# Side-chain swaps in a nanobody against a RelE/ParE family toxin

The target is a RelE/ParE family toxin from a type II toxin-antitoxin system of Cyanophyceae.

Target sequence: MLKKLAKVHGNSFDELVKQVLKNLIENPYPINSRQEPLQKKSKLPQGLTFHKLEFKFGQGASGQIRLMYLVNTTTSVIKLVWIYTHEQFEKRPDDKDLRSVIQQILED

Starting nanobody: EVQLLESGGGEVQPGGSLRLSCAASGFTFRLAFMSWYRQAPGKQREWVSTIAPGGFALYAESVKGRFTISRDNAKNTLYLQMSSLRAEDTAVYYCARVTGLSPTGGGIEGPGVWGQGTLVTVKP

Here is the predicted structure of the unmutated complex.
Amino acid sequence: MLKKLAKVHGNSFDELVKQVLKNLIENPYPINSRQEPLQKKSKLPQGLTFHKLEFKFGQGASGQIRLMYLVNTTTSVIKLVWIYTHEQFEKRPDDKDLRSVIQQILED
Amino acid sequence: EVQLLESGGGEVQPGGSLRLSCAASGFTFRLAFMSWYRQAPGKQREWVSTIAPGGFALYAESVKGRFTISRDNAKNTLYLQMSSLRAEDTAVYYCARVTGLSPTGGGIEGPGVWGQGTLVTVKP
Repeated sequence: MLKKLAKVHGNSFDELVKQVLKNLIENPYPINSRQEPLQKKSKLPQGLTFHKLEFKFGQGASGQIRLMYLVNTTTSVIKLVWIYTHEQFEKRPDDKDLRSVIQQILED
Repeated sequence: EVQLLESGGGEVQPGGSLRLSCAASGFTFRLAFMSWYRQAPGKQREWVSTIAPGGFALYAESVKGRFTISRDNAKNTLYLQMSSLRAEDTAVYYCARVTGLSPTGGGIEGPGVWGQGTLVTVKP
């Protein structure tokens, strides 16, 4: 692998997150991301997919960072849904909140 | 309809502090990514800071360590605590709701809706 992952030692959390976001613009589907389900009632419009990216900053559950986002599969435009730690949510934020964020994005 | 109203700007000496506020309505504030941008005279608007749902905060390199973004979800209000102010921080500061990523905005896409802005002047 010729591309280095962002280093966290000596760098702030801000720099790591900025690098992660920049990499997502270039590749919305990195190996550390996967498509995420929504409840049946919450079907996305054709051409949108919902994803979770996992990366680390520091140690333990508070250093296990998850970014949830939508991808427009035609344009590769990314819409941010949530960023959280494993300490805050073992799996992910409540589906009601996730659906509300997504609905708000779609209404825009 | 989305409405954003900034306040708290004013004149300050170098090294001084100000706290900006942004009152928000027309959307579910606690579930939004919120940002501050600024525009100095004769320059393009630039990203300053973003706060995610749940409180994750990101900062432009030029303000990191001096500015703190925060939110009060009960009051639907976004804040920017500015300290150690410098002449180059002079600008109109804008509150924004942000929904996406942009290659040109440091990864954070510019907003669909802007506030009217509040002027911060750091005296020479």

Residues are numbered sequentially along each chain, not by an antibody scheme. The target's site centres on a largely hydrophobic strand, Ile78 to Thr85. Helices flank it, presenting Phe13, Asp14, Leu21 and Ile25 in one region and Asp97, Val101 and Gln104 in another.

All structures and binding outcomes here are computed, not measured. Each trial alters the working design, meaning the best so far, and is compared with it.

## Trial 1: R30L and Y59E

What happens when the binder loses a positive charge in CDR1 and gains a negative one in CDR2? Predicted affinity falls, and no reliable pose emerges. Leucine cannot keep Arg30's salt bridge to target Asp97, and glutamate may repel target Asp14, which Tyr59 only grazes. Either swap could be responsible.

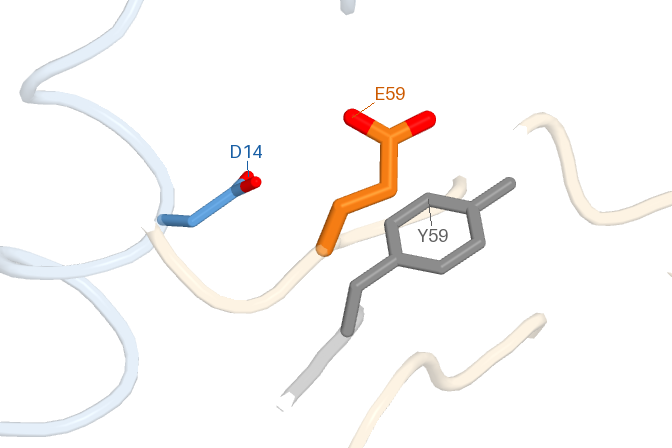
Y59E beside target Asp14, with the old side chain gray, the new one orange and target residues blue. The close-ups each come from a single predicted structure, whose polar contacts are dashed; some don't hold up in repeat predictions, and the text doesn't count them.

## Trial 2: F56G and T99S

How does the binder fare with smaller residues at 56 and 99? Predicted affinity falls sharply, leaving its placement uncertain. Glycine removes the ring that rests against target Phe13, Ile65, Ile83, Tyr84 and Thr85. Serine could in principle keep Thr99's backbone hydrogen bond to target Leu80, but this trial cannot separate the two effects.

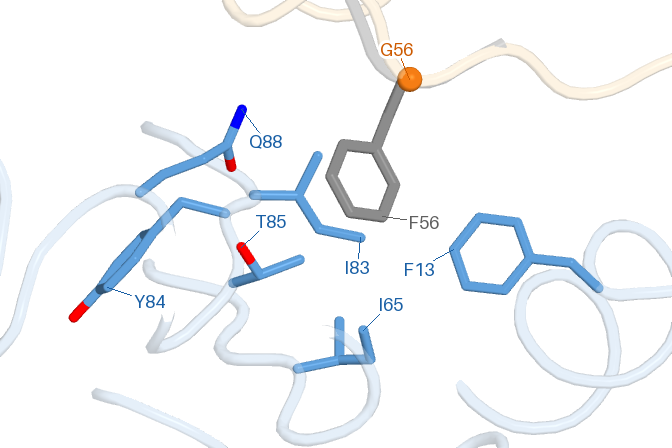
F56G laid onto the earlier pose, among target Phe13, Ile65, Ile83, Tyr84 and Thr85.

## Trial 3: Y59H and G100W

What do histidine at 59 and tryptophan at 100 do? Together they are predicted to improve binding, and both enter the working design. Both positions previously just brush the target. Now His59 makes a backbone hydrogen bond to target Asp14, and Trp100 leans on target Lys79.

Elsewhere, binder Gly54 gains a backbone hydrogen bond to target Gln88 and binder Lys64 meets target Asn11, although binder Glu61 nears the like-charged target Glu15. This trial alone credits neither swap.

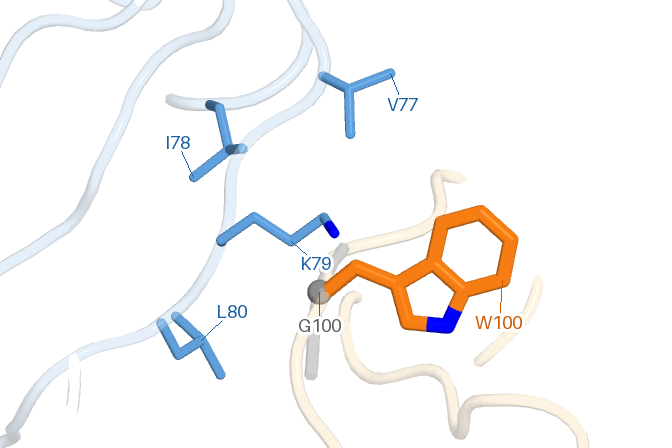
G100W beside target Val77, Ile78, Lys79 and Leu80.

## Trial 4: P53F and W100Q

What if position 53 gains an aromatic ring while 100 loses one? The pair is predicted to impair binding severely, and the model finds no dependable arrangement. Binder Pro53 sits against target Trp82 and makes a backbone hydrogen bond to it, a fit that phenylalanine may crowd. Glutamine also replaces the ring touching target Lys79.

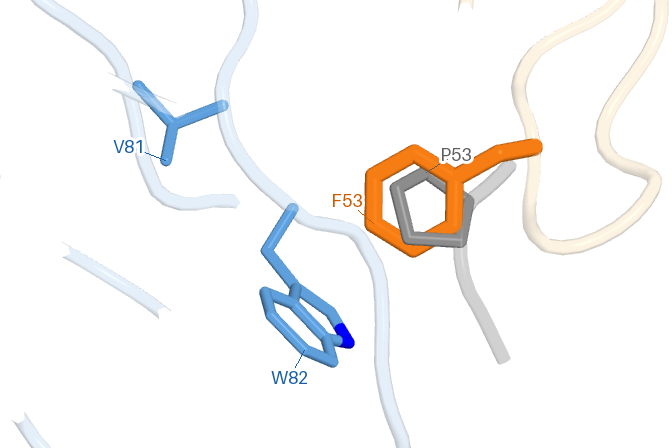
P53F near target Val81 and Trp82.

## Trial 5: P53I

How does isoleucine compare with proline at 53? Predicted affinity drops steeply. Binder Ile53 touches target Trp82 and Val101, but the backbone hydrogen bond is gone, and binder Phe56 loses target Ile65. New links to target Gln104 and Glu15 do not compensate. Proline's compact, rigid ring probably holds CDR2 in a suitable shape.

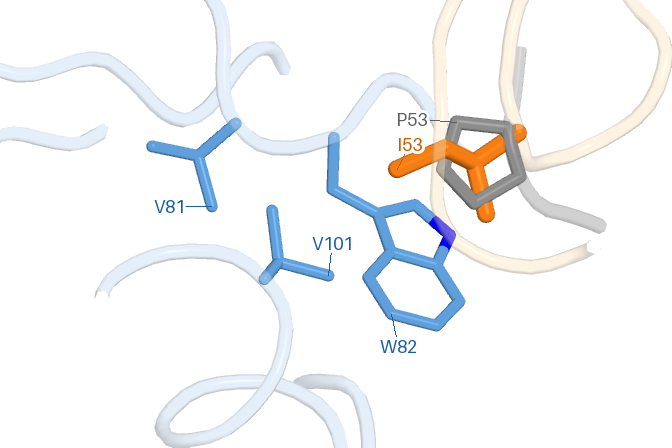
P53I with target Val81, Trp82 and Val101.

## Trial 6: G54D

What follows from giving position 54 an acidic side chain? A large fall in predicted affinity follows, with no trustworthy pose. Binder Gly54 hydrogen-bonds to target Gln88 through its backbone. That close approach may leave no room for a side chain, or may need a backbone bend that glycine adopts most easily.

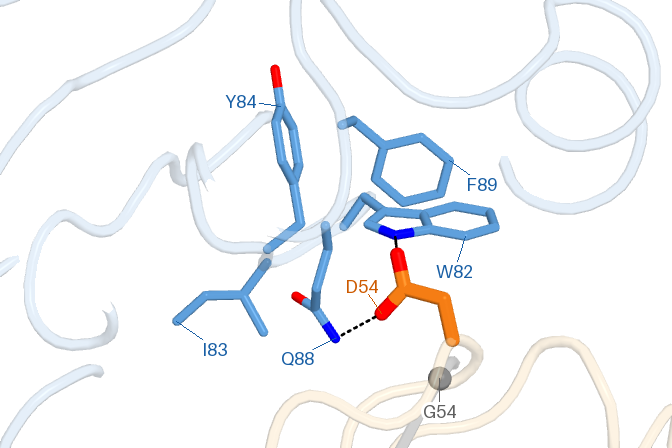
G54D near target Trp82, Tyr84, Gln88 and Phe89.

## Trial 7: L31R

Does arginine at 31 raise or lower predicted affinity? It lowers it greatly, and the binder cannot be placed with confidence. Binder Leu31 nestles among target Trp82, Asp97, Ser100 and Val101. Despite the nearby acid, this partly hydrophobic niche seems ill suited to a long, charged side chain.

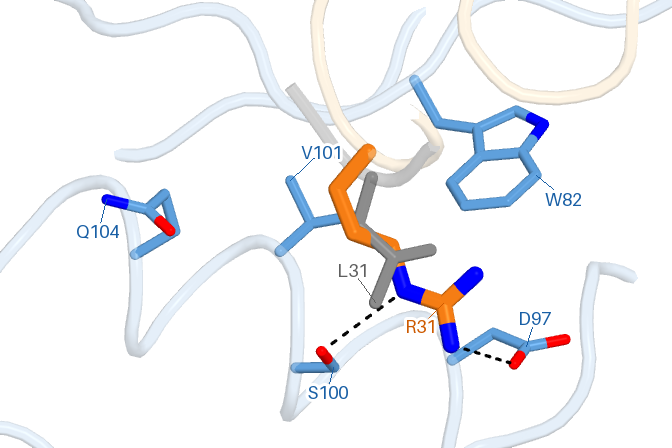
L31R among target Trp82, Asp97, Ser100 and Val101.

## Trial 8: L31H

What about histidine at 31? It is predicted to impair binding heavily, again without a settled pose. Histidine is shorter than arginine but flat and polar, so it probably cannot reproduce leucine's hydrophobic fit against target Trp82 and Val101.

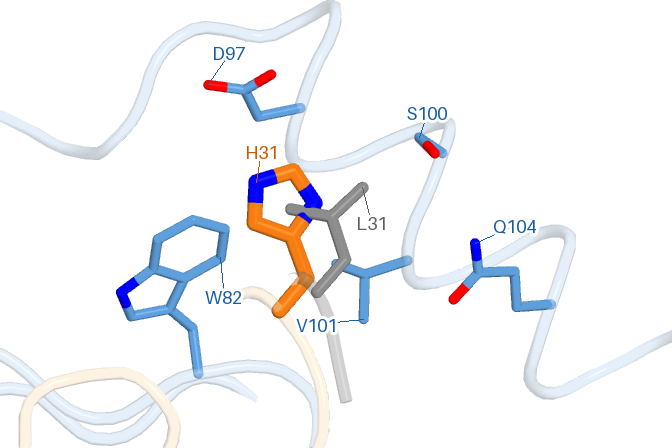
L31H among target Trp82, Asp97, Ser100 and Val101.

## Trial 9: F56D and T99S

How does aspartate at 56 fare alongside serine at 99? Predicted affinity plunges, and the binding geometry is unresolved. Aspartate would put a charge where binder Phe56 covers the nonpolar target residues Phe13, Ile65 and Ile83, which is usually costly. The swap at 99, opposite target Leu80, may also contribute.

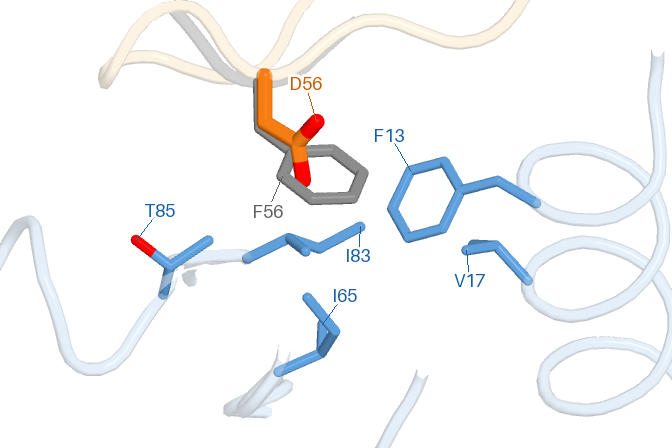
F56D laid onto the earlier pose, near target Phe13, Val17, Ile65 and Ile83.

## Trial 10: R30N and F56M

What comes of asparagine at 30 and methionine at 56? They are predicted to impair binding. Binder Asn30 has no lasting contact in place of the salt bridge to target Asp97. Met56 keeps target Phe13 and Ile83 and reaches Tyr84, but misses Ile65 and Thr85. Methionine may be a partial substitute for the ring, though its own cost is unknown.

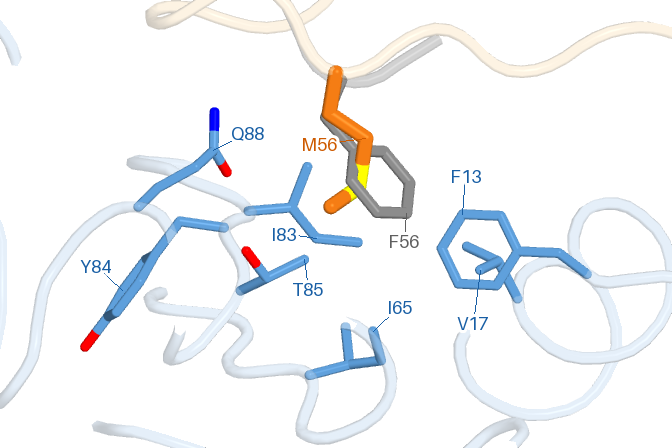
F56M among target Phe13, Ile65, Ile83, Tyr84 and Thr85.

## Trial 11: R97Y

What does tyrosine do at position 97 of CDR3? Predicted affinity falls. Binder Arg97 lies against target Gln104 and forms a salt bridge with Asp108, whereas tyrosine merely skims Gln104. The backbone bond between binder Thr99 and target Leu80 also disappears, suggesting that the swap unsettles the loop.

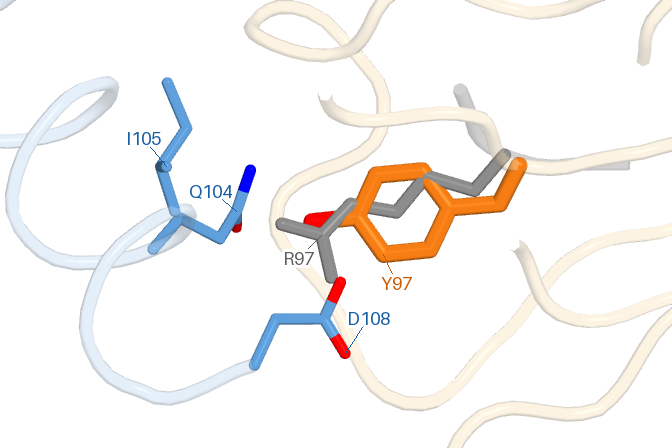
R97Y near target Gln104, Ile105 and Asp108.

## Trial 12: R97H

And how does histidine do at 97? Predicted affinity falls far below that of the working design. Binder His97 holds no stable contact, and Gly54 loses its bond to target Gln88. Like tyrosine, the mostly neutral histidine probably lacks the charge needed to pair with target Asp108.

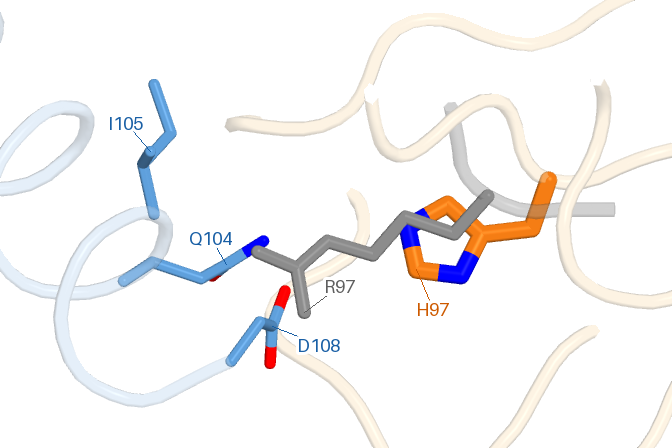
R97H near target Gln104, Ile105 and Asp108.

## Trial 13: W100G

What happens when position 100 returns to glycine? Predicted affinity rises, and the swap is kept. Binder Trp100's packing against target Lys79 gives way to faint contact with Ile78, Lys79 and Leu80, so the contacts do not explain the gain. The working design now differs from the start only by Y59H, which points to that swap as the source of the improvement in trial 3.

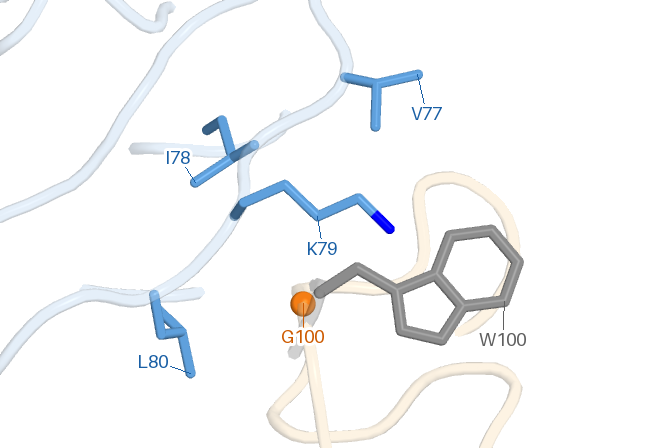
W100G beside target Val77, Ile78, Lys79 and Leu80.

## Trial 14: L31D and L101F

What if one binder leucine becomes aspartate and another phenylalanine? The swaps are predicted to impair binding greatly. Asp31 hydrogen-bonds to target Ser100 but loses Trp82, and binder Arg30 loses its salt bridge to target Asp97, perhaps because the two acids repel. Binder Phe101 keeps most of leucine's contacts but not target Leu24. Neither swap can be singled out.

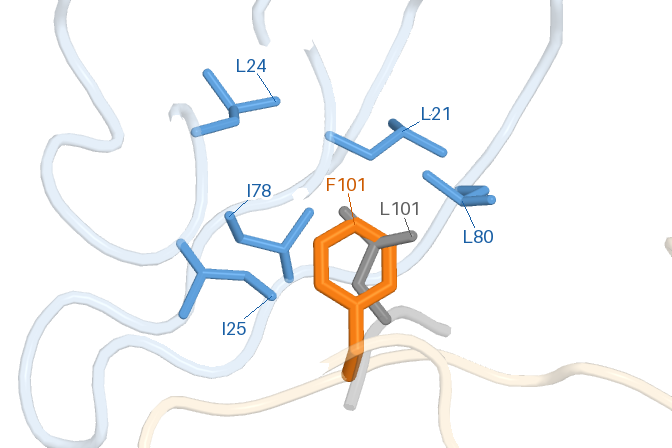
L101F among target Leu21, Leu24, Ile25, Ile78 and Leu80.

## Trial 15: G54R and G107I

How does the binder respond to side chains at these two glycines? Its predicted affinity falls sharply, with no convincing pose. Arginine may obstruct Gly54's approach to target Gln88, as suspected for aspartate. Gly107 has only glancing contact with target Ile25, and isoleucine's effect there is unknown.

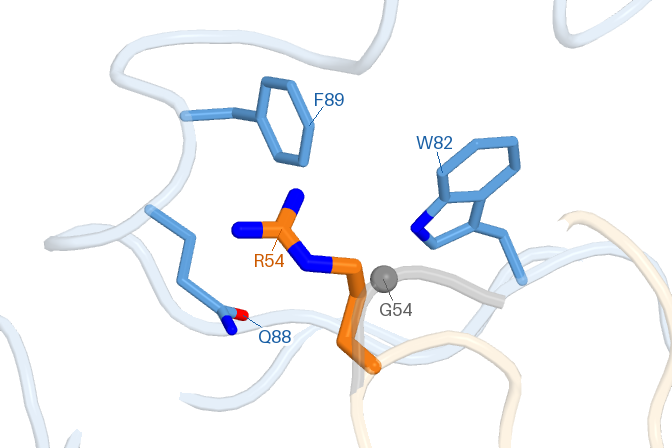
G54R near target Trp82, Gln88 and Phe89.

## Trial 16: T99S

What does serine at 99 do by itself? It is predicted to impair binding. The backbone bond to target Leu80 survives, and binder Pro103 even gains packing against target Ile25 and Ser76, so the contacts offer no clear cause. Threonine's branched side chain may better support an extended backbone. This swap may therefore account for some of the loss in trials 2 and 9.

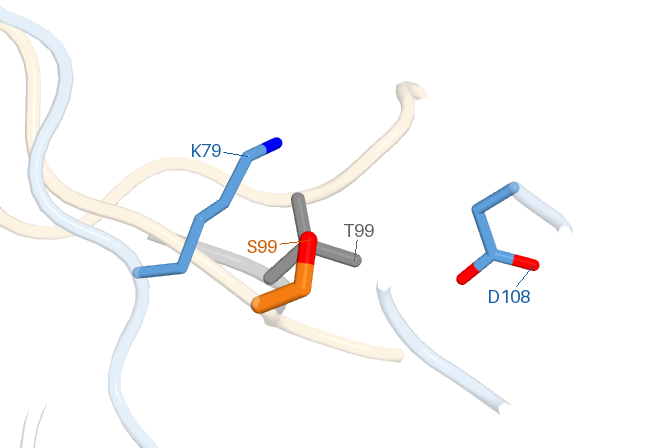
T99S with target Lys79 and Asp108.

## Trial 17: R30N and P103W

What results from asparagine at 30 with tryptophan at 103? Predicted affinity drops a long way. Binder Trp103 settles against target Lys22 and Ile25, where proline hardly reaches Ile25. However, the salt bridge to target Asp97 vanishes, as do binder Thr99's backbone bond to target Leu80 and Leu101's packing against target Ile78. The added bulk may displace CDR3, though both swaps could matter.

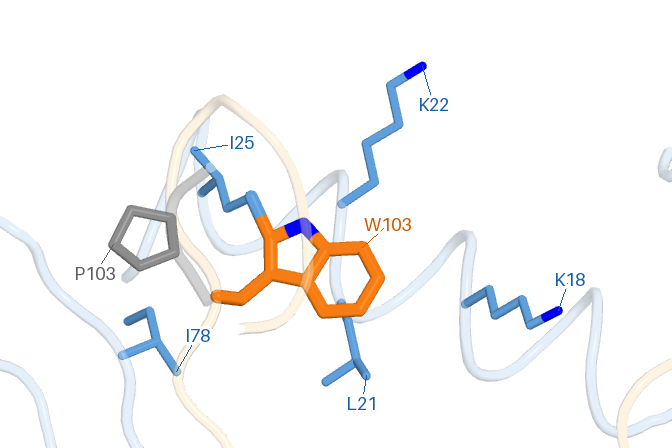
P103W with the old binder laid onto the new pose, near target Leu21, Lys22, Ile25 and Ile78.

## Trial 18: P53I and H59Y

How does isoleucine at 53 fare with tyrosine restored at 59? The pair is predicted to impair binding severely. Binder Ile53 again lacks proline's backbone bond to target Trp82, while Tyr59 makes backbone hydrogen bonds to target Asp14 and Lys18. Earlier comparisons disfavor each residue, so both plausibly contribute.

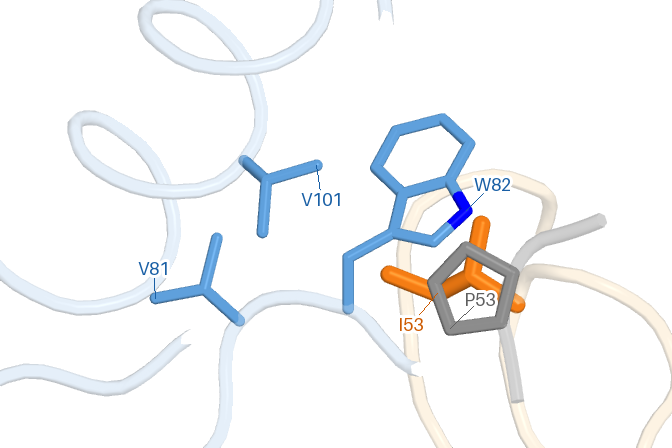
P53I with target Val81, Trp82 and Val101.

## Trial 19: L58I and G106R

What do isoleucine at 58 and arginine at 106 bring? They bring a steep fall in predicted affinity. Binder Leu58 rests on target Asp14 and Val17, but isoleucine only brushes them, perhaps because it branches nearer the backbone. Arg106 finds no steady partner, where glycine lightly touches target Lys18. Their separate effects are unresolved.

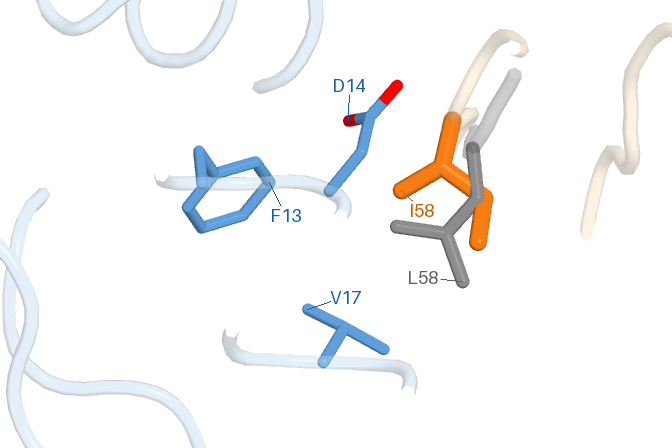
L58I near target Phe13, Asp14 and Val17.

## The final design

The best design overall comes from trial 13 and carries Y59H as its only change. Its predicted binding is far better than that of the start, and its modelled interface is moderately confident.

Final nanobody: EVQLLESGGGEVQPGGSLRLSCAASGFTFRLAFMSWYRQAPGKQREWVSTIAPGGFALHAESVKGRFTISRDNAKNTLYLQMSSLRAEDTAVYYCARVTGLSPTGGGIEGPGVWGQGTLVTVKP

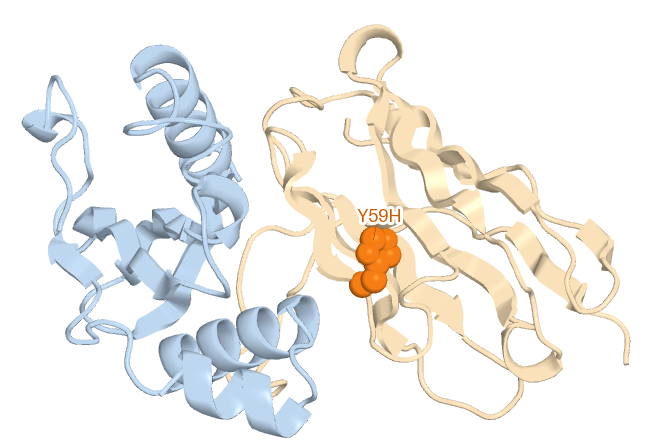
The whole final complex, with the target pale blue, the binder pale orange and the Y59H side chain as orange spheres.

## What this target wants from a binder

The predictions favor hydrophobic side chains fitted around the target's central strand. Binder Leu31, Phe33 and Pro53 gather around target Trp82, and binder Phe56 covers target Phe13, Ile65 and Ile83. Binder Leu58 meets target Val17, while Leu101 sits between the strand and the helix bearing target Leu21 and Ile25.

Polar links complete the modelled interface. The backbones of binder Thr99 and Leu101 pair with target Leu80 and Ile78, with threonine preferred to serine at 99. Binder Arg30 and Arg97 supply long, positive side chains for target Asp97 and Asp108, respectively. Histidine is favored over tyrosine at binder position 59, beside target Asp14.

The predictions also favor keeping the binder's proline at 53 and glycines at 54 and 100. They argue against polar or charged residues at 31, against giving up arginine at 97 and, from combined swaps only, against replacing Arg30 or Phe56. Extra bulk that gains a contact is not favored when existing backbone bonds are lost along the way.